A small helical protein that binds across strands, helices and loops has to fit its side chains to an uneven surface and compensate the polar groups it removes from water. That was the problem posed by the target here, a tail fiber assembly protein from Morganellaceae, or possibly one domain of it.

Target sequence: MKYFKNNLHEVFAYESDGSQDAFIEDNLIEITEKEALKITNPQLSKTQLIGIADSQKAHFLIEASDKMAPYQDAVDLGIATDKELAQLNAWKQYRVDLNRIDIATAPDIAWPEKPE

Starting minibinder, 94 residues: SKAYKYPNFLVNKLLSLASLLGYVDEEAAKIVMKYLKEIVKAYPKDIEEGHKVADEALDEIIKRLKDKGLEVYAEKAELIKENHKNFVERVESQ

In silico complex, binder last:
Amino acid sequence: MKYFKNNLHEVFAYESDGSQDAFIEDNLIEITEKEALKITNPQLSKTQLIGIADSQKAHFLIEASDKMAPYQDAVDLGIATDKELAQLNAWKQYRVDLNRIDIATAPDIAWPEKPE
Amino acid sequence: SKAYKYPNFLVNKLLSLASLLGYVDEEAAKIVMKYLKEIVKAYPKDIEEGHKVADEALDEIIKRLKDKGLEVYAEKAELIKENHKNFVERVESQ
């Protein structure tokens, strides 16, 4: 896609193949995708970045618990394979690493790599 | 006017959503950008086809975000869909 802006900081998007060029108003200024994303997502405050990181941490913790549940069931039943036990331990380590993340360092967070 | 025929708020809101998802899940951000491209392809030439494509794309965005467990962002997409529905109703009532 190619992107444009007007003098009111509104972003417009069109196909880059020229098929829509007749619809592009003459007063629009062409911008990059990077600039379009910056205009539509104005500079986030530190508080907003921490809030995003907090939501992401919560999401990753829930995902890890959901991934662990069937492996934990296999362990609890005494039928876990060596692979299933290794997966459970990898997700447990991932959850430990997540809980140690300091979201106050947002946006400079090194998220732990998911198992698998 | 052209503003009523092309709902530029979809472009701006979906770019904003994709930018936020870029901090969280790069694959989810790419999904939103893919469907934004589908909306852009449809809207300028045929407003009624644009309404259909946008509604379907927003439903798919919501579904895909929920499937990834990104409920907070799926709720943002649901608000975008509601705003688009209100836009369509306003345009059709004129």

All structures and outcomes described here were computed, so they are predictions of binding and not measurements. In the starting model, the binder met the target mainly through its first two helices. Each mutant was made from, and compared with, the best design so far, called the template.

The first mutation was Val40 to Leu, in binder helix 2. The valine lay against target Met1, Ala13 and Tyr14, and its backbone hydrogen-bonded to target Gln20. Predicted affinity fell. The mutant could not be placed reliably, but leucine's longer reach may have crowded a spot that the compact valine already filled.

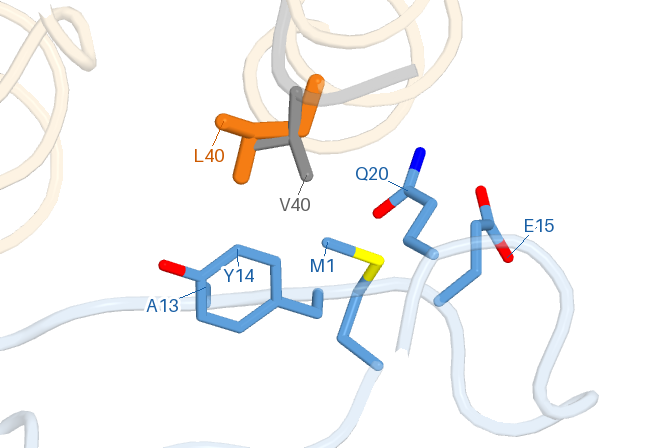
Val40 to Leu, with the old side chain gray, the new one orange, and target Met1, Ala13, Tyr14, Glu15 and Gln20 blue. Each close-up shows one of several predicted models, with close polar atoms joined by dashes; the text goes by what most predictions agree on, which may be fewer bonds.

Leu20 to Lys changed a helix 1 residue that only grazed target Asn41, Leu44 and Ile52. Predicted affinity fell, and the binding geometry became uncertain. A moderately sized nonpolar side chain probably suited these partly hydrophobic surroundings better than a long, charged one.

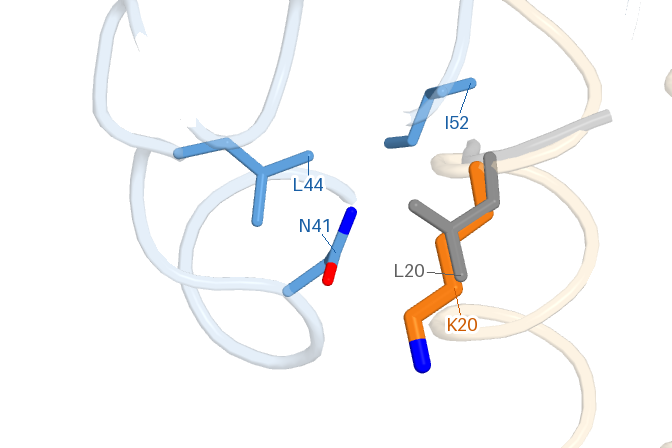
Leu20 to Lys, beside target Asn41, Leu44 and Ile52.

Lys45 to Phe replaced a helix 2 residue with no persistent target contact. The result was a steep fall in predicted affinity, with no dependable model of the complex. The contacts offered no explanation, although trading a charge for an aromatic ring could have disturbed the binder itself.

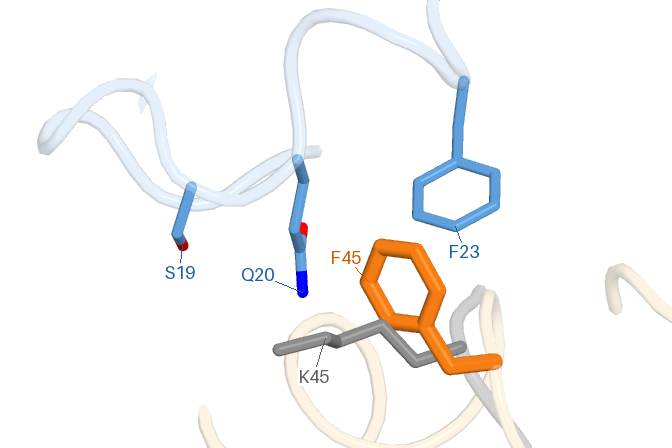
Lys45 to Phe, overlaid on the template's pose, with target Ser19, Gln20 and Phe23.

Also in helix 2, Leu36 to Tyr altered a side chain that rested on target Met1. This mutant's predicted affinity fell. Its contacts could not be assigned with confidence, but a rigid aromatic ring may have fitted poorly in the space that leucine occupied.

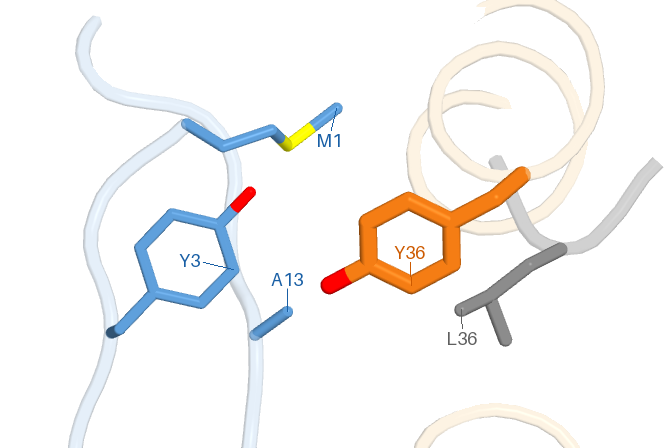
Leu36 to Tyr, near target Met1, Tyr3 and Ala13.

His84 to Phe lay in helix 4, where the histidine had no lasting contact with the target. Predicted affinity rose, and the mutant became the template. Phenylalanine made no regular contact either. Elsewhere, the backbone of binder Lys68 gained a hydrogen bond to target Lys114, while binder Ser19 lost one to target Asn41. The benefit was presumably indirect, perhaps from better packing among the binder's helices.

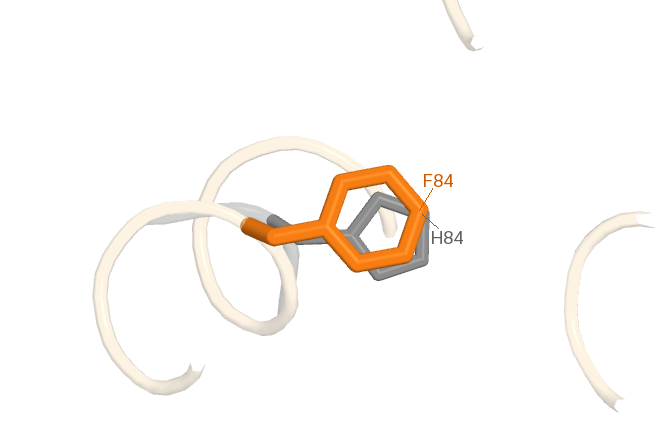
His84 to Phe, with no target residue close enough to draw.

In this template, binder Leu20 touched target Pro42. With the mutation Leu20 to Phe, predicted affinity fell. The ring reached target Leu44 and Ile52 as well as Pro42, and binder Tyr6 gained a hydrogen bond to the backbone of target Ala13, but the bond from binder Lys68 to target Lys114 disappeared. The added bulk may have shifted the binder, improving local packing at the expense of the overall fit.

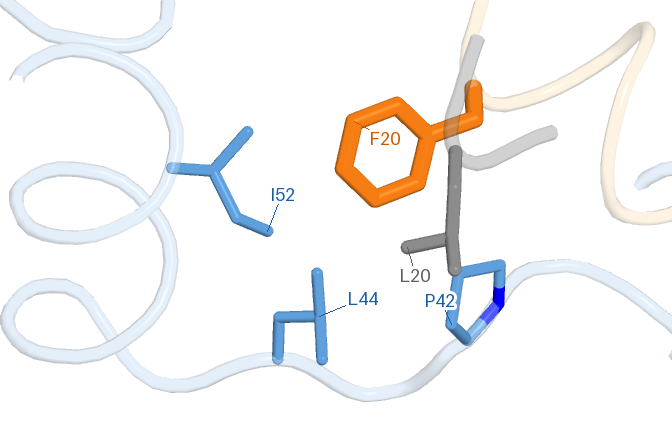
Leu20 to Phe, with target Pro42, Leu44 and Ile52.

Ile31 to Glu introduced a charge at a helix 2 position that did not consistently touch the target. A rise in predicted affinity followed, so Glu31 joined Phe84 in the template. The glutamate also stayed off the interface, though binder Val72 now met target Gln56. Glutamate favors helices and is readily solvated, which might have helped the binder hold its shape.

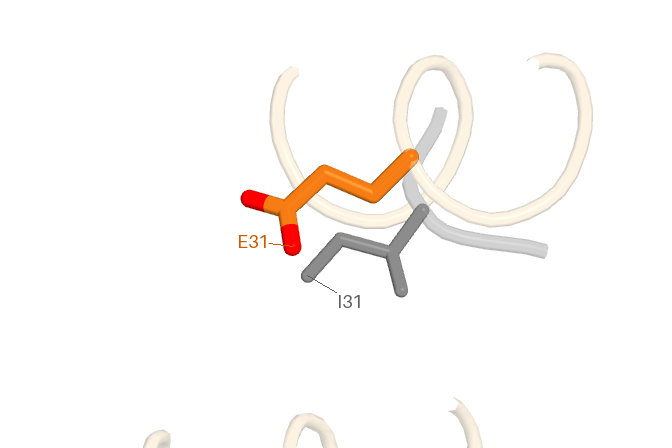
Ile31 to Glu, with no target residue within drawing range.

Glu71 to Arg reversed the charge of a helix 4 residue lying against target His59. Predicted affinity fell. Arginine kept that contact, and binder Val72 gained one with target Ile52, but binder Leu70 and Tyr73 parted from target Phe60 and Gln56, respectively. The longer, positive side chain may have unsettled the packing of its neighbors.

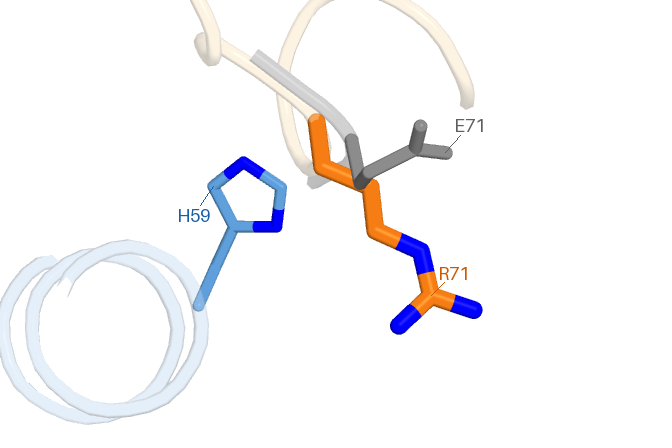
Glu71 to Arg, next to target His59.

Pro7 to Val changed a helix 1 residue without a regular partner on the target. Here predicted affinity rose, and Val7 was carried forward too. The valine found no steady partner, but binder Ser19 now touched target Leu37 and recovered its hydrogen bond to target Asn41. Binder Asn12 lost contact with target Thr40, as did binder Pro44 with target Gln20 and Phe23. Because proline restricts the backbone and lacks an amide hydrogen, replacing it may have let helix 1 settle more favorably.

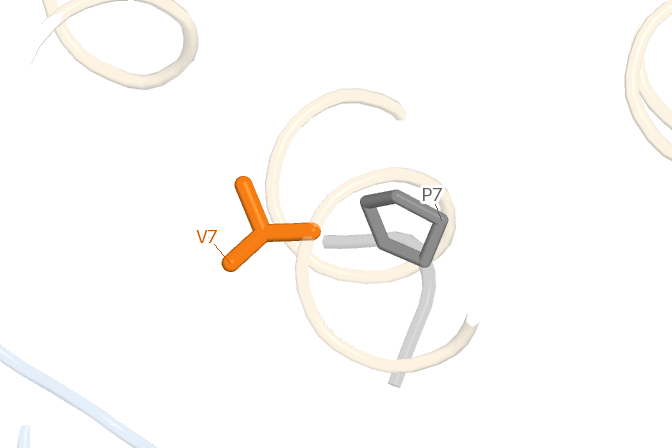
Pro7 to Val, with no target residue near enough to appear.

Val24 to Ala shortened a helix 1 side chain nestled against target Phe60 and Trp111. Predicted affinity fell. Alanine only brushed Trp111 and no longer reached Phe60, suggesting that valine's methyl groups had supplied useful hydrophobic contact with both rings.

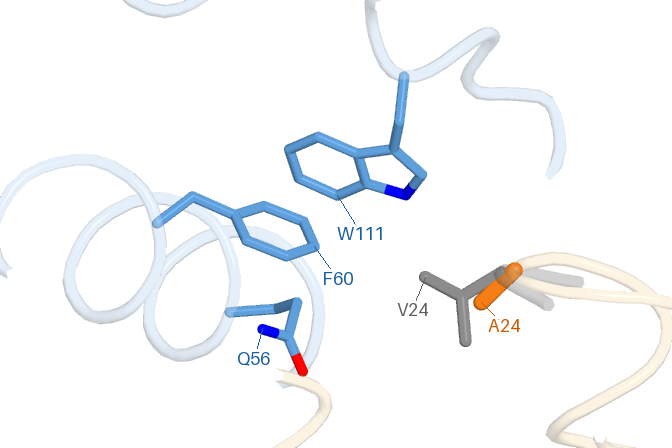
Val24 to Ala, with target Gln56, Phe60 and Trp111.

In helix 4, Val72 to Met replaced a residue that touched target Ser55 and Gln56 and hydrogen-bonded to the latter through its backbone. The mutation brought a fall in predicted affinity. Methionine retained only the Ser55 contact, while the backbone of binder Gly69 gained a hydrogen bond to target His59. The longer side chain probably displaced the local backbone from Gln56.

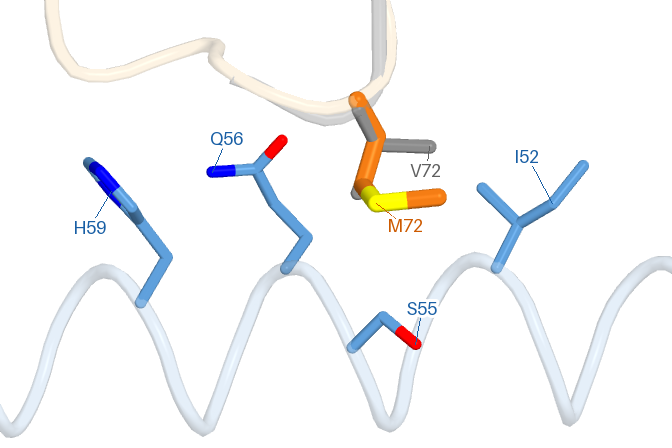
Val72 to Met, among target Ile52, Ser55, Gln56 and His59.

Ala18 to Leu enlarged a helix 1 residue that scarcely reached target Leu37. Predicted affinity fell below that of the template. The leucine did settle against Leu37, but binder Leu15 lost target Tyr3 and Val11, and binder Ser16 lost its packing with target Thr40. The larger group seemed to act as a wedge, lifting nearby residues away.

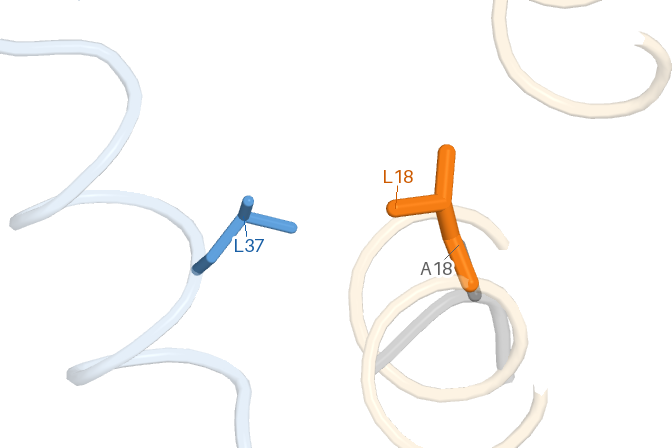
Ala18 to Leu, beside target Leu37.

Binder Val11 to Met altered a helix 1 residue seated on the target's own Val11 and Ala13, both in a strand. Predicted affinity fell sharply, and no reliable arrangement emerged. A short, branched side chain likely allowed helix and strand to approach more closely than methionine could.

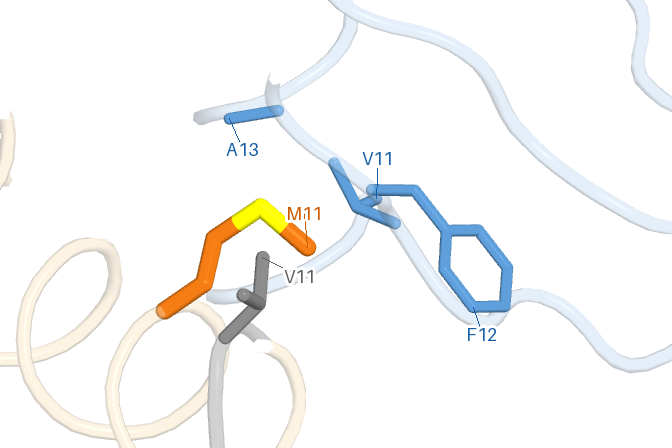
Binder Val11 to Met, with target Val11, Phe12 and Ala13.

Binder Asn12 touched target Val11 and hydrogen-bonded to its backbone. The mutation Asn12 to Asp, which nearly preserved the shape, produced a large fall in predicted affinity. The new contacts were uncertain. Aspartate lacks asparagine's side-chain hydrogen-bond donor and is costly to remove from water, and either property could have been responsible.

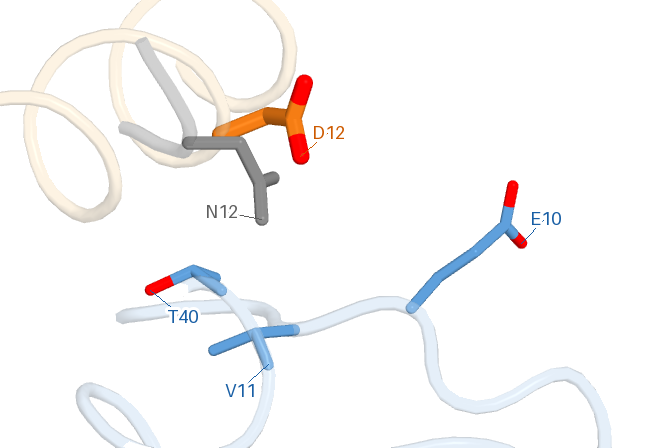
Asn12 to Asp, near target Glu10, Val11 and Thr40.

Leu15 to Asn put a polar group where helix 1 packed against target Tyr3, Val11, Leu37 and Thr40. Predicted affinity fell a long way, leaving the binder's position in doubt. The leucine had bridged strand and helix residues of the target, and an amide was probably a poor substitute on this largely nonpolar patch.

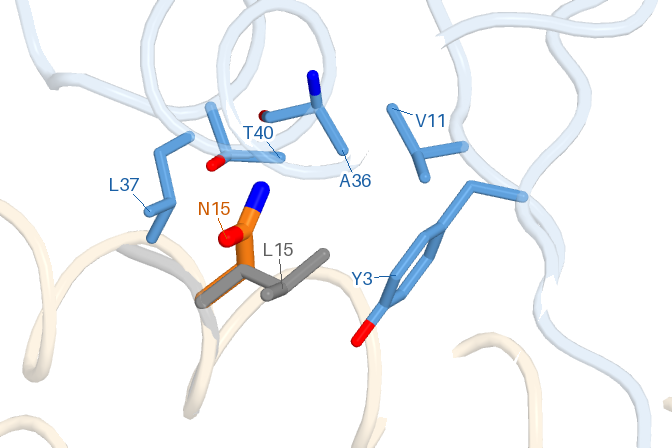
Leu15 to Asn, overlaid on the template's pose, with target Tyr3, Val11, Ala36, Leu37 and Thr40.

Leu36 to Phe changed the helix 2 leucine that still rested on target Met1. The fall in predicted affinity was large. The ring contacted target Tyr3 and Ala13 instead, and binder Ser19 lost its hydrogen bond to target Asn41. Since tyrosine had also been unfavorable in an earlier template, the likelier problem was the ring itself rather than the hydroxyl.

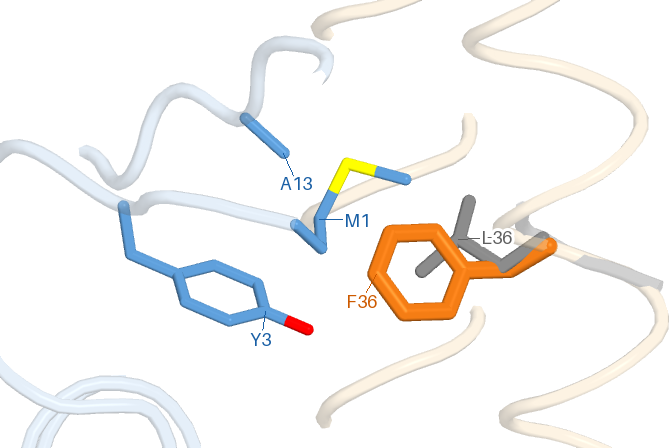
Leu36 to Phe, with target Met1, Tyr3 and Ala13.

The best design overall combined Pro7 to Val, Ile31 to Glu and His84 to Phe. Its predicted affinity had risen far above that of the starting binder, and its interface was modelled with confidence.

Final sequence: SKAYKYVNFLVNKLLSLASLLGYVDEEAAKEVMKYLKEIVKAYPKDIEEGHKVADEALDEIIKRLKDKGLEVYAEKAELIKENFKNFVERVESQ

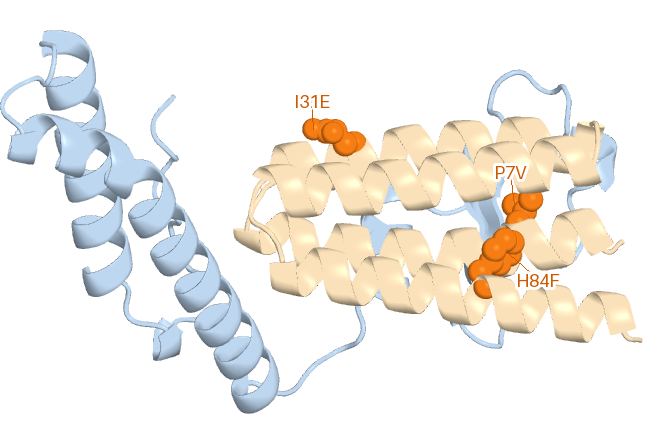
The final complex, with the target pale blue, the binder pale orange, and the side chains of binder Val7, Glu31 and Phe84 as orange spheres.

For this target, the predictions favored an interface anchored by binder helix 1: a compact valine at position 11 against the target strand, a neutral amide at 12 to bond with that strand's backbone, and a hydrophobic leucine at 15 between strand and helix. Around this core, they preferred a small residue at binder position 18, leucine at 20 and 36, valine at 24 to reach the target's aromatic pair, valine over longer side chains at 40 and 72, and glutamate over arginine at 71.

The predictions disfavored added bulk at the contact positions tested, charge at 12 or 20, polarity at 15, and aromatic rings at 36 or 45. Every gain came from a position without steady target contact, so the favored approach was to preserve the contact residues and adjust the helices that presented them.